# Editing a minibinder against a RusA family endonuclease

The starting design was a 63-residue helical minibinder whose first helix lay across strands of the target, a RusA family crossover junction endodeoxyribonuclease from Enterococcaceae. All structures and binding outcomes here were computed, not measured.

Target sequence: MKQELRVSFDKLPPSVNNYLRPSVKERGGRHYVHMYETQEAKDFKKLFGEKLRREVKRQKWDIEHTKIDQWYCDVIFIQTRTNADSHNYYKILLDSMEGIVFDNDKNVQVRTPRVFIGSSENQGFQLKVSSTNNIGLFNNEMSYNSQLSLCKSCRYYRDGGCSVLKAIKESRLKEEFDLAEQKCKKYTEKKAK

Starting binder: MEERERKLRELNQIDFEFQALMAYLRREAKGLSGEKRREMVELLDGAEADFAALMKFLRDAVR

Predicted starting complex, target first:
């Protein structure tokens, strides 16, 4: 099932410099660096998180599907500065989306397709989360569906699944899976009785 | 089937970028005074309607 989530927001995220601040703490004669969130970052995550939860519900976004495949997170900013570095916003955007849009960002690629320059009163961004062509380590939906059809007749396919198939859909390589052939090497037909 | 899926993804990306442009222009329109603002909003509404029709046509053509 193809999924795409689109969210607009009317405020720029704080940059990385205004997201986390170092604090030096001392314990037992040793110095430790502790990172803490700024109030600006907390306020942004609260407001943006509220918007995200509403849009996830309205667009019927299923967070469980984000555990498989690779995902693009495209963000188009409307900002006042032409030379602002877009990647400085990425960490707080991803952290704000964690637990709402996806569980973690290791399979998410953040991109900024373009930037618009606007007035200081009208800053914000347009965000889109969408799947890539892959379904985990399957090259495409056809390869996945072909293997799934075989898996349903496999003796190891139980309770609607197989641990190997689940792992491959989650982009975890298993020795049972031939990446080049896009097939499971351990397929065994169910015995006729 | 793979070519159809790729073309549909390209159309979705074009739509996303168009909607971002429209959002930018609508925000810029707020800086205009009454009559000029109304005129710009009407032009933007028309552009969005025409774009939606074009996207429907293009998606239908990619079978």

The binder's Phe16, Ala20, Leu21 and Tyr24 rested on a surface that included the target's Ile76, Ile78 and Phe116. Toward one end, the binder's Asn12, Gln13 and Asp15 made polar contacts with target Arg6 and Lys128. At the other, its Arg27 reached the region around target Asn122.

## Step 1: Binder positions 9 and 16

Edited from arginine 9 to serine and phenylalanine 16 to arginine, the binder was predicted to bind far less strongly. Arg9 had hydrogen-bonded to target Asn133, while Phe16 had nestled among target Arg6, Asp74, Ile76, Gln126, Leu127 and Lys128. The variant could not be placed reliably. A positive charge near target Arg6 and Lys128 may have been unwelcome, but the edits were not separated.

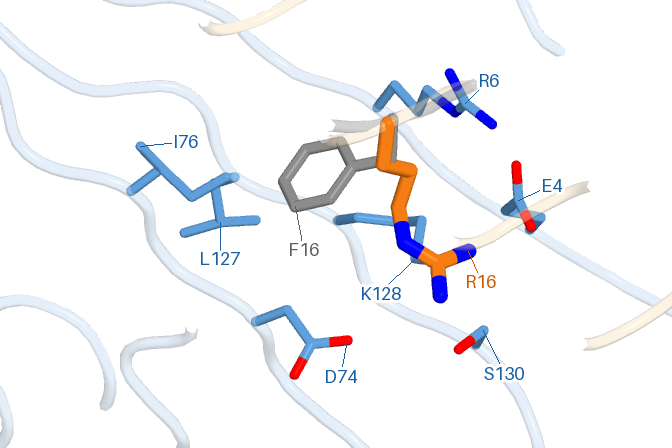
Phenylalanine 16 to arginine, overlaid on the earlier pose near target Arg6, Ile76 and Lys128, with the old side chain gray, the new orange and target residues blue. Throughout, dashed lines are the polar contacts of just the one model drawn; the text counts only contacts that most of the models share.

## Step 2: Binder position 19

Glutamine 19 to isoleucine probably left the binder holding far less tightly, and its modelled placement became uncertain. Gln19 had only grazed target Arg6, so its contacts did not explain a loss this large.

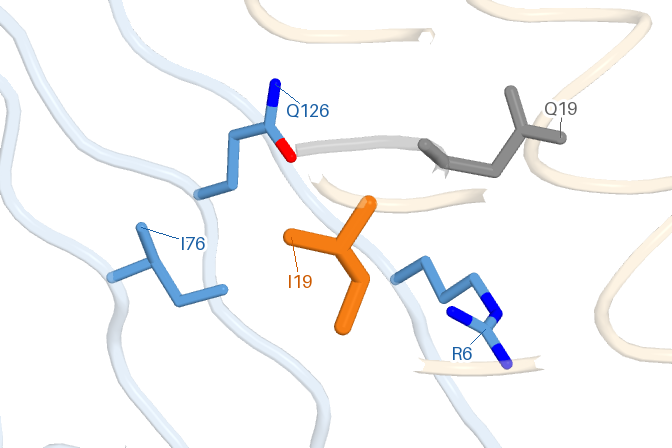
Glutamine 19 to isoleucine, with target Arg6, Ile76 and Gln126.

## Step 3: Binder position 16

With phenylalanine 16 to methionine, the predicted verdict was severe impairment. No dependable pose emerged. Methionine is hydrophobic but flexible, which suggested that the hollow between target Arg6, Ile76 and Lys128 needed a broad, rigid ring.

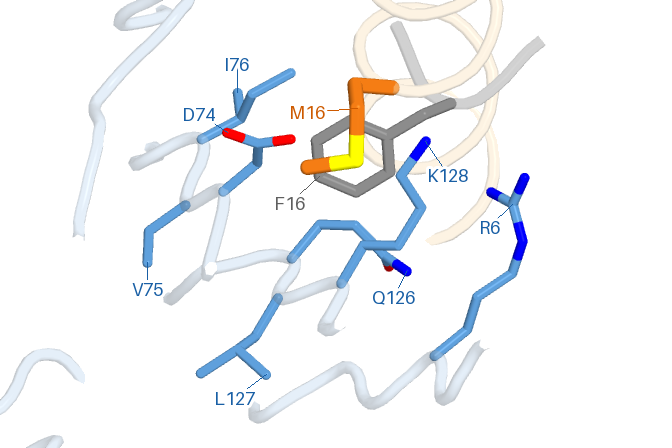
Phenylalanine 16 to methionine, with target Arg6, Ile76 and Lys128.

## Step 4: Binder position 12

Edited from asparagine 12 to tyrosine, the binder was expected to bind less strongly. Asn12 had shared a backbone hydrogen bond with target Arg6, whereas the variant had no trustworthy placement. A bulky ring may have obstructed that close approach.

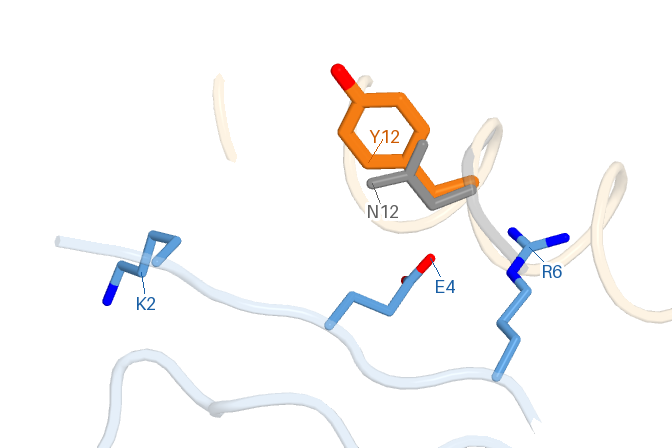
Asparagine 12 to tyrosine, with target Lys2, Glu4 and Arg6.

## Step 5: Binder position 50

Aspartate 50 to alanine tightened predicted binding and entered the running best. Neither side chain, on the second helix, kept contact with the target. Alanine favors helices more than aspartate does, so the gain may have come from a steadier binder fold.

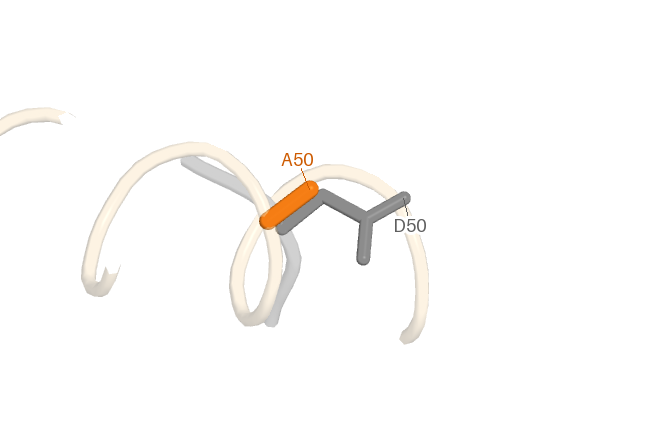
Aspartate 50 to alanine, with no target residue near enough to draw.

## Step 6: Binder positions 19, 20 and 24

For glutamine 19 to glutamate, alanine 20 to leucine and tyrosine 24 to tryptophan, the computed verdict was a large impairment. Gln19 had skimmed target Arg6, and Ala20 had sat against target Ile76 and Gln126. Tyr24 had covered target Ile78 and Phe116 and hydrogen-bonded to the backbone of Ile117. The pose became unreliable, perhaps through crowding or loss of the tyrosine hydroxyl, though no single edit could be blamed.

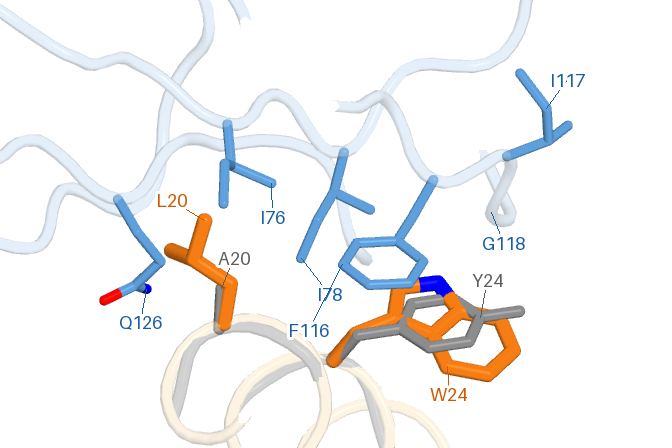
Tyrosine 24 to tryptophan and alanine 20 to leucine, overlaid on the earlier pose near target Ile76, Ile78 and Phe116.

## Step 7: Binder position 27

Edited from arginine 27 to lysine, the binder was predicted to bind more strongly and became the running best. Arg27 had hydrogen-bonded to the target backbone at Phe9, Asn122 and Gln123. Lys27 stayed against target Ile78 and Asn122, hydrogen-bonded with Asn122 and formed a salt bridge to target Asp10. Its compact charged tip seemed better placed to pair with that acid.

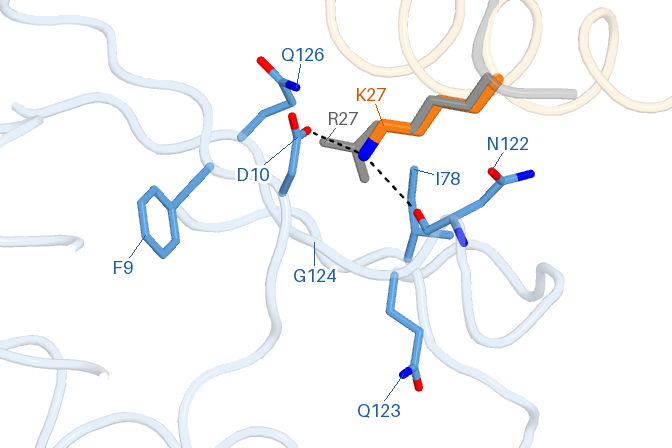
Arginine 27 to lysine, with target Asp10, Ile78 and Asn122.

## Step 8: Binder positions 27, 41 and 47

Lysine 27 to arginine, valine 41 to glutamate and alanine 47 to valine probably left binding far weaker. Arg27 returned to the backbone of target Phe9 and Gln123, giving up the Asp10 salt bridge and the Asn122 hydrogen bonds. This agreed with step 7, but the two second-helix edits, neither in steady target contact, could also have disturbed the fold.

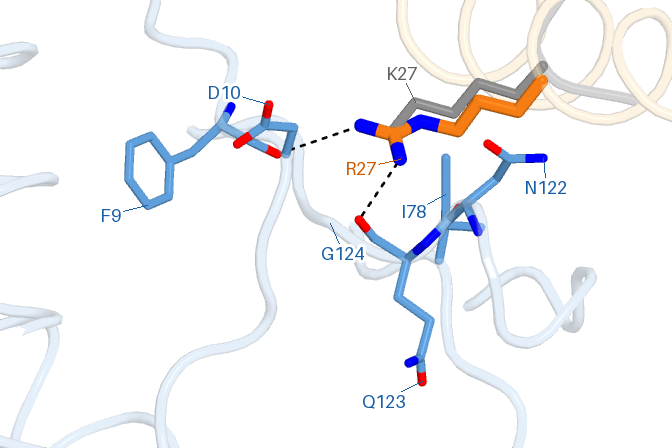
Lysine 27 to arginine, with target Phe9, Asp10, Asn122 and Gln123.

## Step 9: Binder position 19

When glutamine 19 to isoleucine was introduced into the current running best, the predicted verdict was major impairment. As in step 2, a glancing contact with target Arg6 gave way to an unresolved pose. The edits at binder positions 27 and 50 had not made isoleucine tolerable.

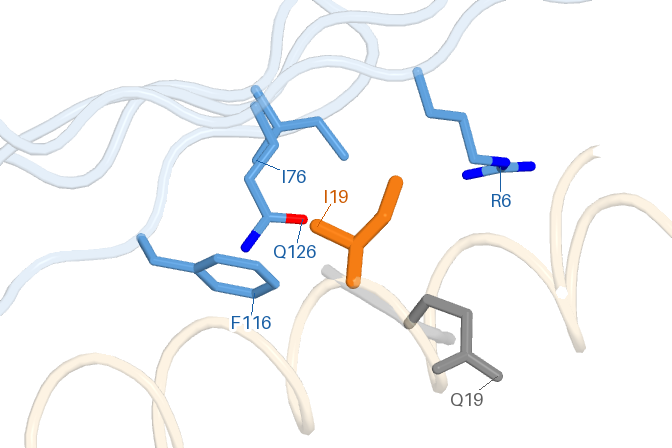
Glutamine 19 to isoleucine, with target Arg6, Ile76, Phe116 and Gln126.

## Step 10: Binder position 9

Edited from arginine 9 to proline, the binder was modelled as binding less strongly. Arg9 had brushed target Lys2, Ser131 and Asn133, while Pro9 held no lasting contact. The binder's Glu5 also came near the like-charged target Glu141. That repulsion, or proline's distortion of the helix, may have contributed.

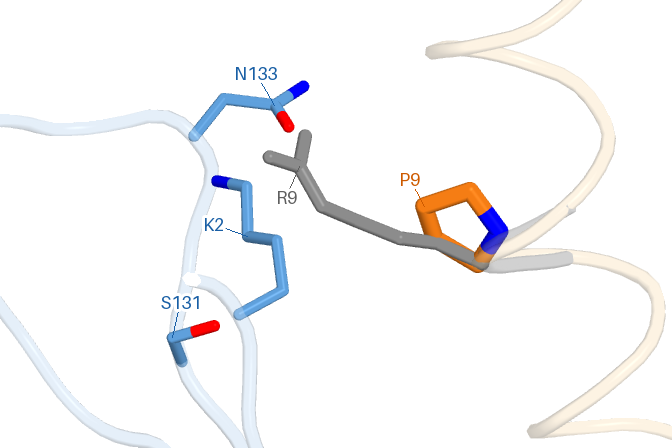
Arginine 9 to proline, with target Lys2, Ser131 and Asn133.

## Step 11: Binder position 16

Phenylalanine 16 to glutamate left predicted binding far looser, with no credible placement. Although target Arg6 and Lys128 lined the site, an opposite charge apparently could not replace a ring lying against them and target Ile76. Target Asp74 may also have repelled the acid.

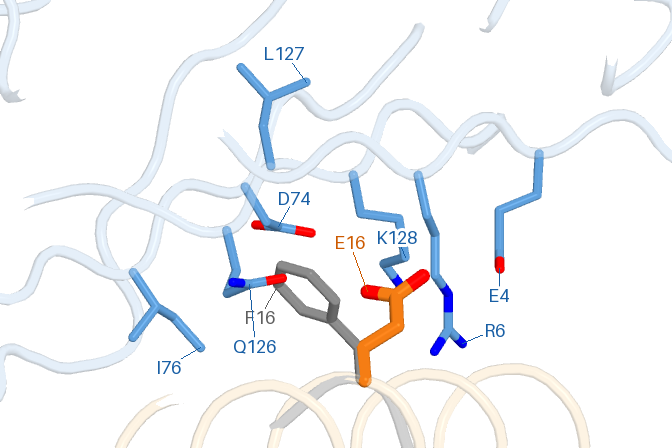
Phenylalanine 16 to glutamate, overlaid on the earlier pose near target Arg6, Asp74, Ile76 and Lys128.

## Step 12: Binder position 20

With alanine 20 to leucine alone, the computed verdict was a steep decline. Alanine's methyl group had fitted against target Ile76 and Gln126, and the variant found no convincing pose. Leucine probably held the helix off the strands, which could have been enough to account for step 6.

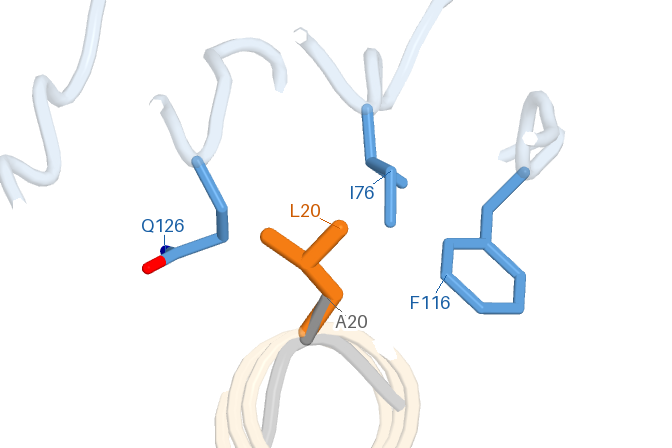
Alanine 20 to leucine, overlaid on the earlier pose near target Ile76, Phe116 and Gln126.

## Step 13: Binder positions 1, 12 and 21

Edited from methionine 1 to asparagine, asparagine 12 to serine and leucine 21 to alanine, the binder was expected to bind more strongly, and all three edits joined the running best. Ser12 kept the backbone bond to target Arg6 and added hydrogen bonds to target Glu4 and Arg6. Ala21 still met target Phe116, position 1 stayed clear of the interface, and binder Glu17 lost contact with target Ile76. The small hydroxyl side chain offered a plausible explanation, but its share was not isolated.

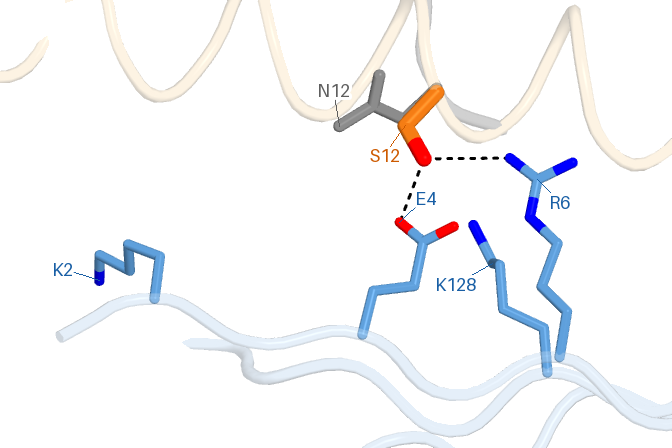
Asparagine 12 to serine, with target Glu4, Arg6 and Lys128.

## Step 14: Binder position 21

Alanine 21 to proline probably left the binder far less tightly bound. Ala21 had touched target Phe116, whereas the variant's position was indeterminate. Proline cannot donate a backbone hydrogen bond and may have kinked the middle of the binding helix.

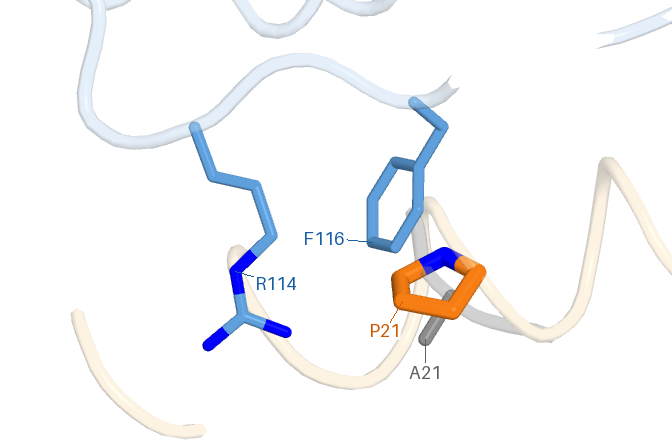
Alanine 21 to proline, with target Arg114 and Phe116.

## Step 15: Binder positions 16 and 20

For phenylalanine 16 to leucine with alanine 20 to methionine, the predicted verdict was heavy impairment. Both original residues had rested on target Ile76 and Gln126, and no firm pose survived. Losing the ring and enlarging the alanine each echoed earlier losses, so either could have been responsible.

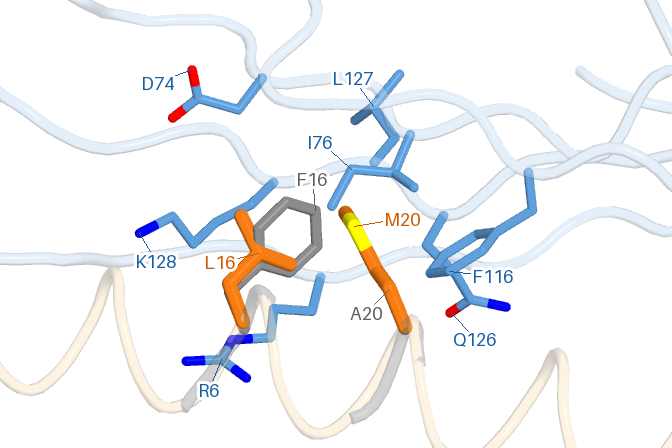
Phenylalanine 16 to leucine and alanine 20 to methionine, overlaid on the earlier pose near target Arg6, Ile76 and Gln126.

## Step 16: Binder positions 23 and 58

Edited from alanine 23 to valine and leucine 58 to alanine, the binder was predicted to bind more strongly, and both edits were kept. Ala23 had scarcely reached target Gln126, while Val23 settled against it, perhaps filling a small gap. Position 58 had no steady target contact before or after, but an indirect contribution remained possible.

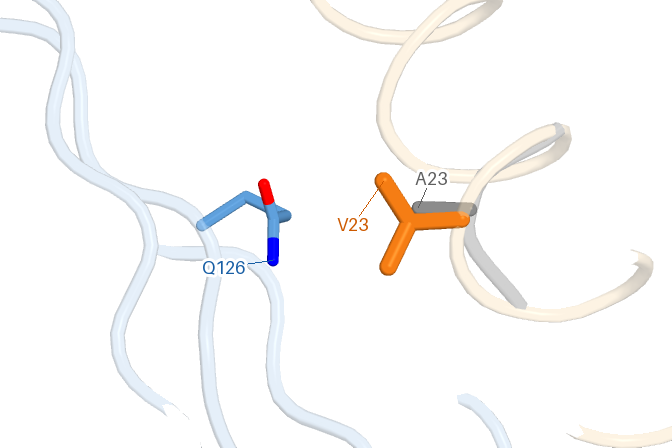
Alanine 23 to valine, with target Gln126.

## What the predictions favored

The best design overall came from step 16 and carried the edits of steps 5, 7, 13 and 16. It had a confidently modelled interface and was predicted to bind far better than the start.

Final binder: NEERERKLRELSQIDFEFQAAMVYLRKEAKGLSGEKRREMVELLDGAEAAFAALMKFARDAVR

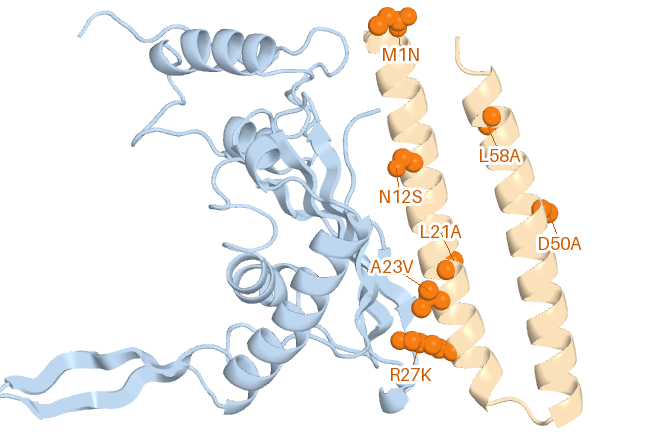
The final complex, with the target pale blue, the binder pale orange and side chains that differ from the start as orange spheres.

The predictions favored an unbroken first helix with an aromatic ring at binder position 16, between target Arg6, Ile76 and Lys128, and a small alanine at 20, against target Ile76 and Gln126. Binder Tyr24 remained over target Ile78 and Phe116, bonded to the Ile117 backbone, though it was never varied alone.

Around this core, lysine was preferred to arginine at binder position 27, pairing with target Asp10. A small polar serine at 12 and a modestly sized valine at 23 also appeared suitable, although each arrived with other edits. The binder's Gln13, Asp15 and Glu28 completed the polar rim, meeting target Lys128, Arg6 and Asn122 respectively.

On the binder, the predictions argued against nonaromatic replacements at 16, bulky side chains at 12 or 20, isoleucine at 19, and proline within the binding helix.